Client: The target is an adhesin from Conchiformibius, or possibly one domain of it: MMKALKIFSAVALSAGLIASASAATSPINANKITKRANVSYTCQGGKHLTVSYGFNAAGVPVTATARVNGQNRVMRYDLNHSDNVSSFFKDARGYRLGASNIDSRNYRKASVMVTEPNNRIAFKSCMPR

The starting design is a 69-residue minibinder: GIEALRELYPYFKKNYKKENLEKMKEVYYYARAMLKKMPKSKENAKKRKFLEELIMFLMEAIEDLELQQ

Backbone model:
């Protein structure tokens, strides 16, 4: 049963596809990754985690990818629950990464946690190296 | 204020139990609101770092304790 903060599960993503009605040009695609960066973490229990972040041209996160339970989990940025305090990422299976606010300039400073679909914390208190 | 949070953080570490879950949630949202309004400046750097650590701790504690029965 998912009992993590209800605000994490209430993502009604009304991602507006921007219609190109106005011109022969398209707006910047917010889902297009233009920069990737890896951060290594030391977590509680001596666990090690590496997260690969993807950012768009505006420096906003698009994805966080980490190996959890033997598989690479591609977790997409959760716009509805992220703010200037915390950045959240989730995949369709319910794997989640929570962090202090992340952008393309500060990502090396953020601490993170990774949670499994059953709400178990797979990686806890992860501090960047 | 922030001085109260500086006392509550070690208190919650020492009293890491489900009976404090609702108070941890209250403090979590309070700390988030405080950090949200705090400018990113050199003068606030230590306060902001403390709040970030407290918020992460509470997020983890709330998740852990809600899982327990």

How does it sit?

Consultant: Every structure and binding effect here comes from a prediction model's assessment of the interface, not from measurement. On binder helix 2, R32 and K36 form salt bridges with target D83 and join L35 around target V85. On helix 3, M56 and M59 cover a strand surface around target M113, while E60 hydrogen-bonds to target S125. Binder E63 and D64 pair with target R96 and K124, respectively. This design is our first reference.

Client: Would M56->Y leave this binder worse at holding the target, or better?

Consultant: Worse, by prediction. The methionine lies against target A99, S111, V112 and M113. Tyrosine hydrogen-bonds to the V112 backbone but gives up A99 and M113 as the binder shifts. The polar gain apparently doesn't repay the lost packing.

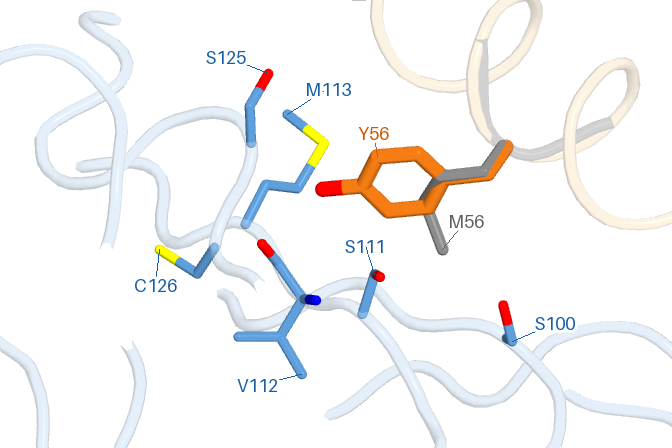
M56->Y near target S111, V112 and M113, with the old binder overlaid on the new pose; the old side chain is gray, the new one orange and target residues blue. These views use one predicted model apiece and draw its polar contacts as dashes; some don't hold up in repeat predictions, and the text doesn't count them.

Client: Would swapping the reference for the E60->Q variant improve our hit?

Consultant: No, a large predicted setback, with no reliable placement of the binder. E60 nestles among target M113, I121, K124 and S125, hydrogen-bonding to S125, including its backbone. Glutamine has nearly the same shape, so the charged carboxylate probably matters.

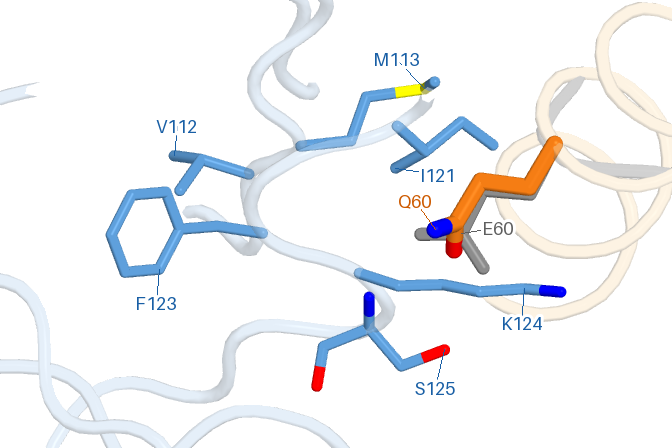
E60->Q overlaid on the reference pose, near target M113, K124 and S125.

Client: Does I55->V weaken the interaction?

Consultant: No, the modelled interaction is essentially unaffected. Isoleucine only grazes target V85, and valine grazes V85 and S86. Binder M56 loses touch with target M113, but trimming the peripheral side chain at 55 seems to matter little. The reference stays.

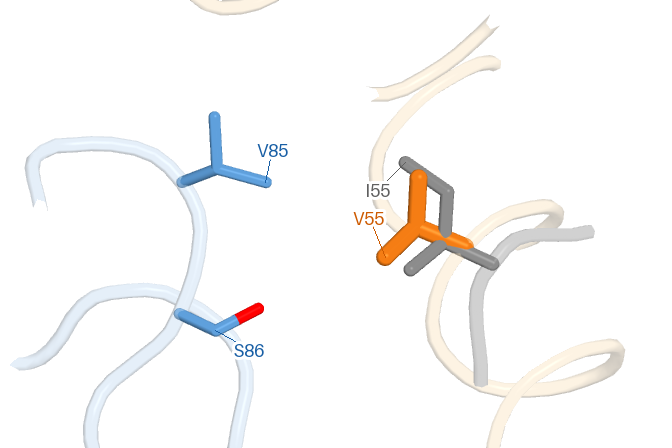
I55->V beside target V85 and S86.

Client: Is Y16->R favourable or unfavourable for binding?

Consultant: Strongly unfavourable in the prediction, which no longer settles on a pose. The tyrosine, in a binder loop, hydrogen-bonds to target K124. Arginine would bring a positive charge near that lysine, so repulsion is a plausible cause.

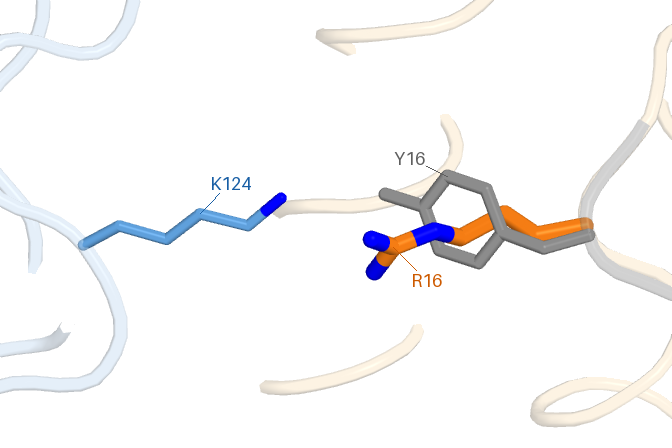
Y16->R overlaid on the reference pose, with target K124.

Client: Help me understand how M56->H affects recognition of the target.

Consultant: Predicted recognition suffers badly, and no dependable complex emerges. Histidine's polar ring is probably a poor replacement for methionine against the greasy patch of target A99, V112 and M113.

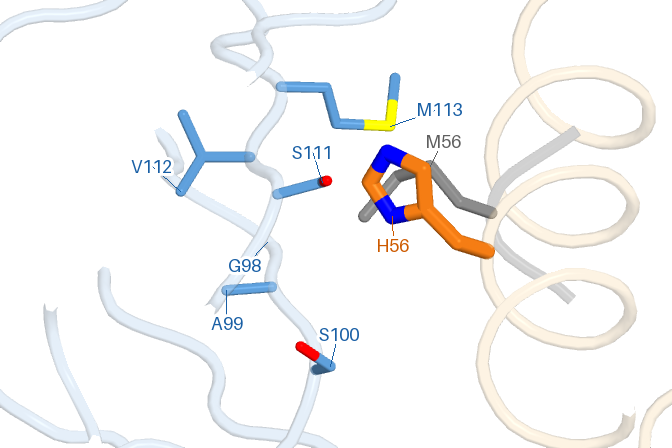
M56->H near target A99, V112 and M113.

Client: True or false: the R32->M + K40->R variant and the reference bind about equally.

Consultant: False; the variant is predicted to bind far worse, and its position becomes uncertain. Binder R32 pairs with target D83, hydrogen-bonds to S86 and leans on V85, whereas binder K40, in a loop, merely brushes target N101. I suspect R32, though this round can't separate them.

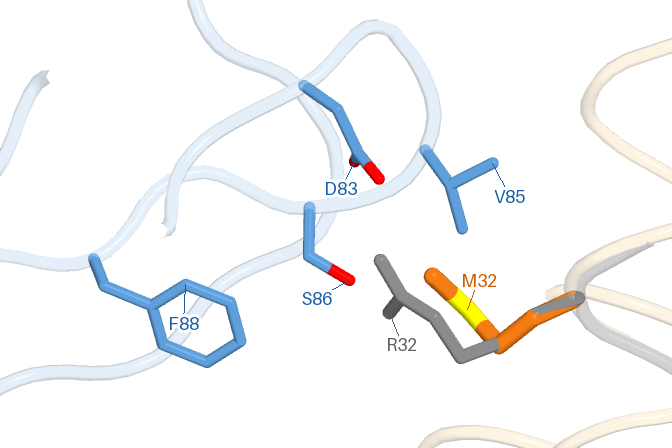
R32->M overlaid on the reference pose, near target D83, V85 and S86.

Client: With R32->M alone, would the binder be worse at engaging the target, or better?

Consultant: Much worse, the model says, again without a trustworthy pose. So this substitution is enough to do the damage. Methionine could still touch target V85, but it can offer neither the salt bridge to D83 nor arginine's hydrogen bond to S86.

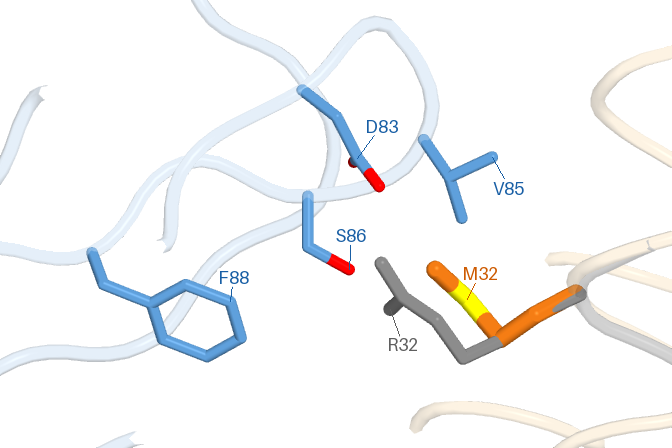
R32->M alone, overlaid on the reference pose by target D83, V85 and S86.

Client: Would moving to Y29->M + E60->Q + E63->L + L67->W improve our hit?

Consultant: No, the prediction is a major setback, with no convincing docking. Binder Y29 has no steady target contact, L67 rests on target N119, and E63 bridges to target R96. Since E60->Q is so damaging alone, we learn little about the other substitutions.

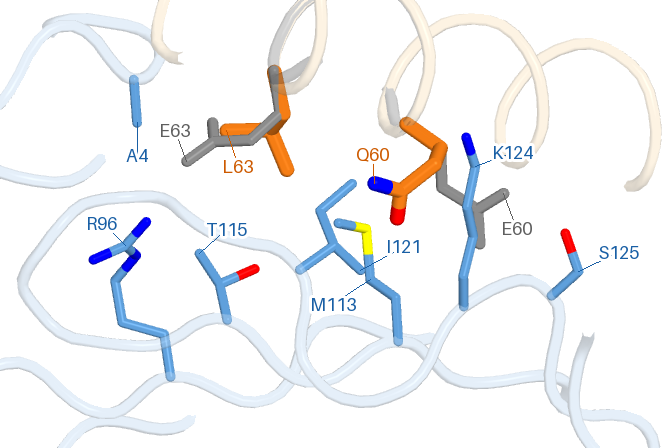
E60->Q and E63->L overlaid on the reference pose, near target R96, M113 and S125.

Client: Does E60->D + E63->A weaken the interaction?

Consultant: Yes, it sharply weakens the predicted interaction and leaves the pose unresolved. Aspartate keeps the charge but may be too short to reach target S125. Alanine also removes the salt bridge to target R96, so the blame can't be assigned.

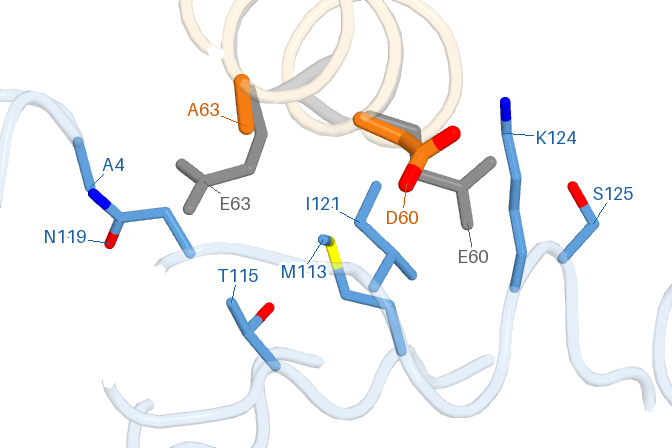
E60->D and E63->A overlaid on the reference pose, near target M113, I121 and S125.

Client: Is L35->F favourable or unfavourable?

Consultant: Very unfavourable, as modelled; the binder finds no clear seat. Leucine rests against target V85, which sits in a loop. Phenylalanine is also hydrophobic, but its broad, rigid ring may not fit that spot.

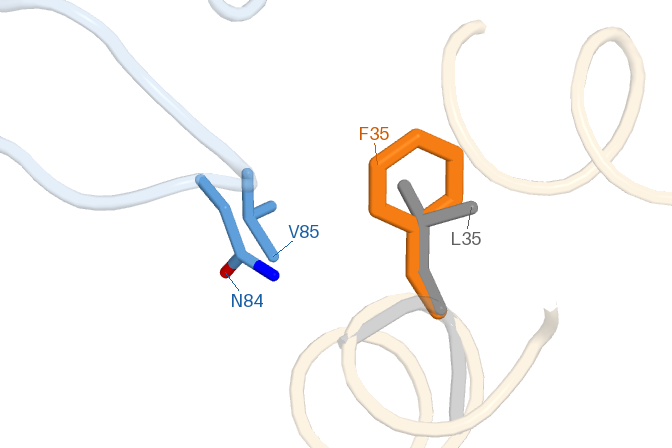
L35->F overlaid on the reference pose, beside target N84 and V85.

Client: What does D64->E do to recognition?

Consultant: Predicted recognition improves greatly. Aspartate already forms a salt bridge with target K124. Glutamate keeps it and also lies against I121 and K124, probably thanks to its extra methylene. Elsewhere, binder E52 meets target S100, and binder Y16 loses its hydrogen bond to K124. This becomes the reference.

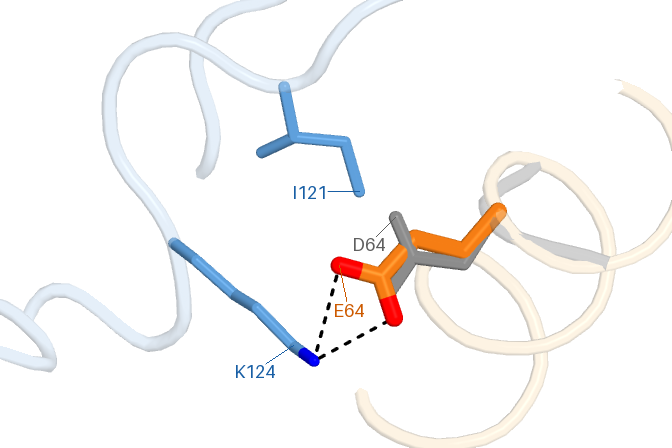
D64->E with target I121 and K124.

Client: My claim is that R32->K + E60->I binds about as well as this new reference. True or false?

Consultant: False; computed binding is far worse, in a different pose. Lysine keeps the salt bridge to target D83 but loses V85 and S86. Isoleucine's side chain can't hydrogen-bond to target S125 and ends up against R96 and N119. Either loss could contribute.

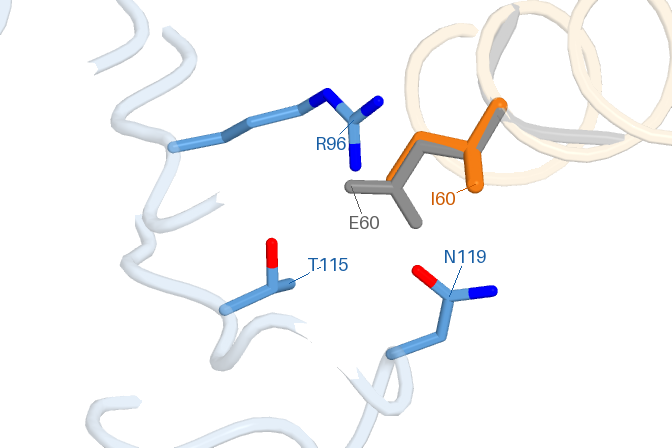
E60->I near target R96, T115 and N119, with the old binder overlaid on the new pose.

Client: Hypothetically, would the binder be worse or better at gripping the target with M59->W?

Consultant: Far worse, by prediction. Tryptophan keeps methionine's contacts with target F88 and M113 and adds G98, but the binder moves. Despite some contacts gained elsewhere, binder K36 loses its backbone hydrogen bond with target N84, E52 leaves target S100, and E60 leaves target I121. The large ring may be hard to accommodate among these particular neighbours.

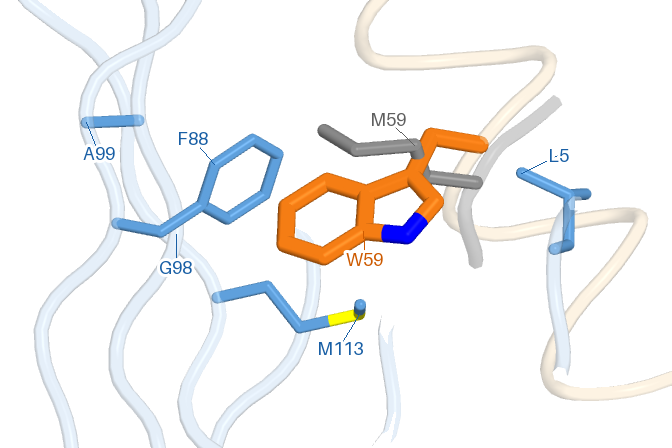
M59->W against target F88, G98 and M113.

Client: Would adopting L35->K + E60->L improve our hit?

Consultant: No, it is a severe predicted setback, with no credible bound arrangement. Lysine puts a charge beside hydrophobic target V85, while leucine removes the hydrogen bonding to target S125. Both look costly, but neither is isolated.

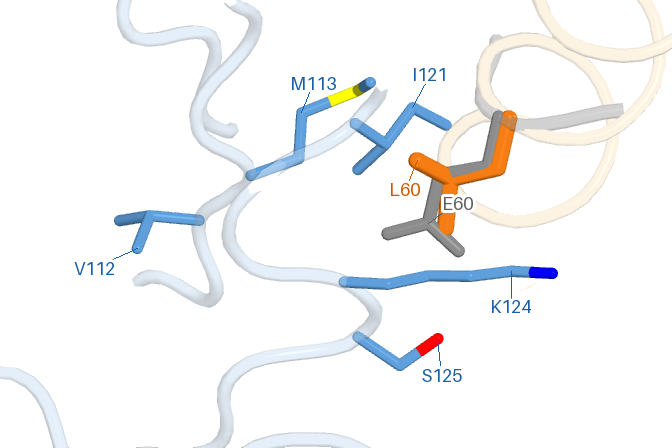
E60->L overlaid on the reference pose, near target M113, K124 and S125.

Client: Does M56->I + E60->R + E63->R + E64->Y weaken the interaction?

Consultant: Yes, drastically in the model, which cannot place the binder with confidence. Helix 3 loses acids facing target R96 and K124 and gains arginines that probably repel them. Any effect of isoleucine at binder position 56 is hidden.

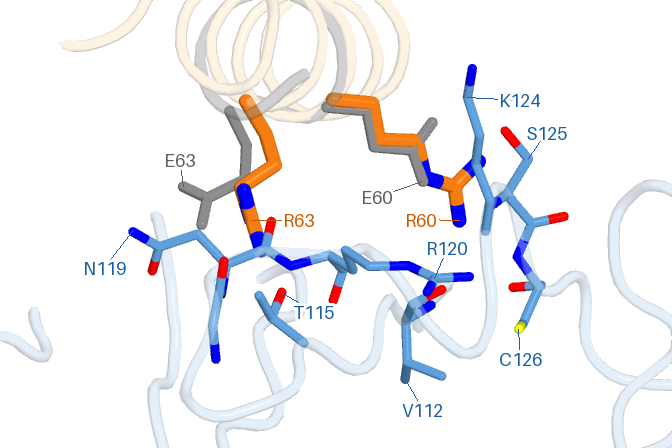
E60->R and E63->R overlaid on the reference pose, near target N119, K124 and S125.

Client: Is M56->F + E63->A favourable or unfavourable?

Consultant: Favourable, by prediction, and it becomes the reference. Phenylalanine keeps target V112 and M113, trading A99 for S111 and S125. Alanine gives up the salt bridge to target R96 and only skims M113. Binder I55 and M59 also settle against target V85 and G98, respectively, while some other contacts go. A ring without the polar groups of tyrosine or histidine may suit position 56, but neither substitution can claim the gain alone.

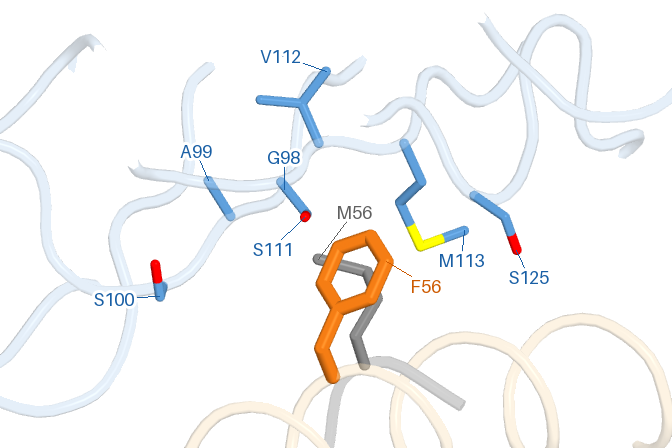
M56->F near target S111, V112, M113 and S125.

Client: How does L35->I affect recognition?

Consultant: Modelled recognition suffers heavily. Both side chains touch target V85, so the contacts don't explain it. Isoleucine branches nearer the backbone and is less suited to helices, which might matter.

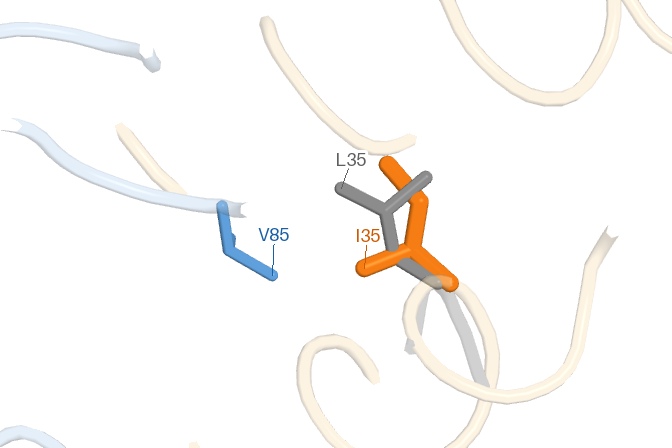
L35->I beside target V85, with the old binder overlaid on the new pose.

Client: True or false: E22->P + A33->V + M59->W + A63->E binds about as well as the reference.

Consultant: False; it is predicted to bind better and becomes the reference. Binder positions 22 and 33, on helix 2, have no steady target contact before or after. Tryptophan covers target F88, G98 and M113, as methionine does. The restored E63 lies against target M113 without regaining the R96 salt bridge. The binder moves somewhat, and E60 loses contact with target K124. M59->W is harmful alone in the earlier round, so its surroundings, now including F56, may matter, but no single substitution earns the credit.

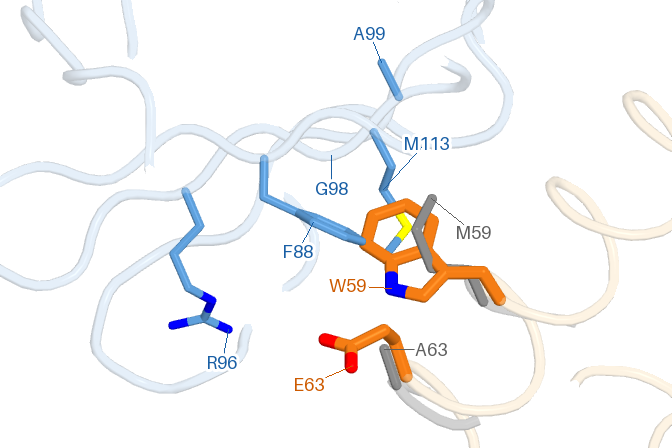
M59->W and A63->E near target F88, R96, G98 and M113.

Client: Which design comes out best overall?

Consultant: That last variant, carrying E22->P + A33->V + M56->F + M59->W + D64->E relative to the start. Its interface is confidently modelled, and its predicted binding is far better than the starting design's.

Its sequence is: GIEALRELYPYFKKNYKKENLPKMKEVYYYARVMLKKMPKSKENAKKRKFLEELIFFLWEAIEELELQQ

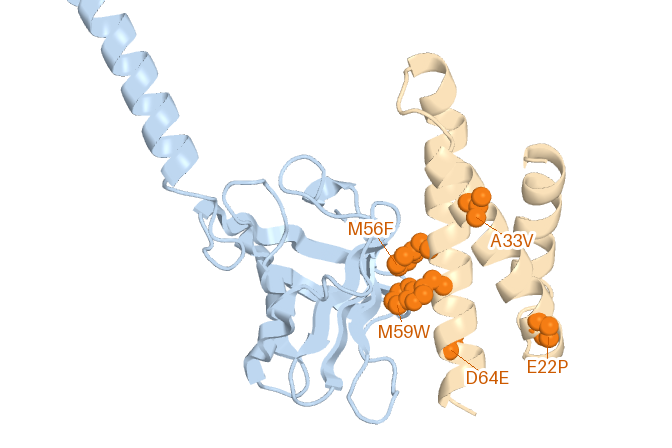
The final complex, with the target pale blue, the binder pale orange and side chains that differ from the start as orange spheres.

Client: So what does this target want from a binder?

Consultant: At the target's D83 to S86 stretch, the predictions favour binder R32 for its salt bridge and hydrogen bond, K36 beside D83, and leucine specifically at 35 against V85. Across the strands around target F88, V112 and M113, they favour hydrophobic side chains at binder positions 56 and 59, with phenylalanine and tryptophan succeeding only in combination with other substitutions. Near target K124 and S125, they favour glutamates at binder positions 60 and 64, the longer acid at 64 being the clearest single gain, and they favour keeping binder Y16. Binder positions 55 and 63 look more forgiving, and the salt bridge to target R96 appears dispensable.

They argue against replacing binder R32 or E60, reshaping L35, putting polar rings at 56, or bringing positive charge near target K124.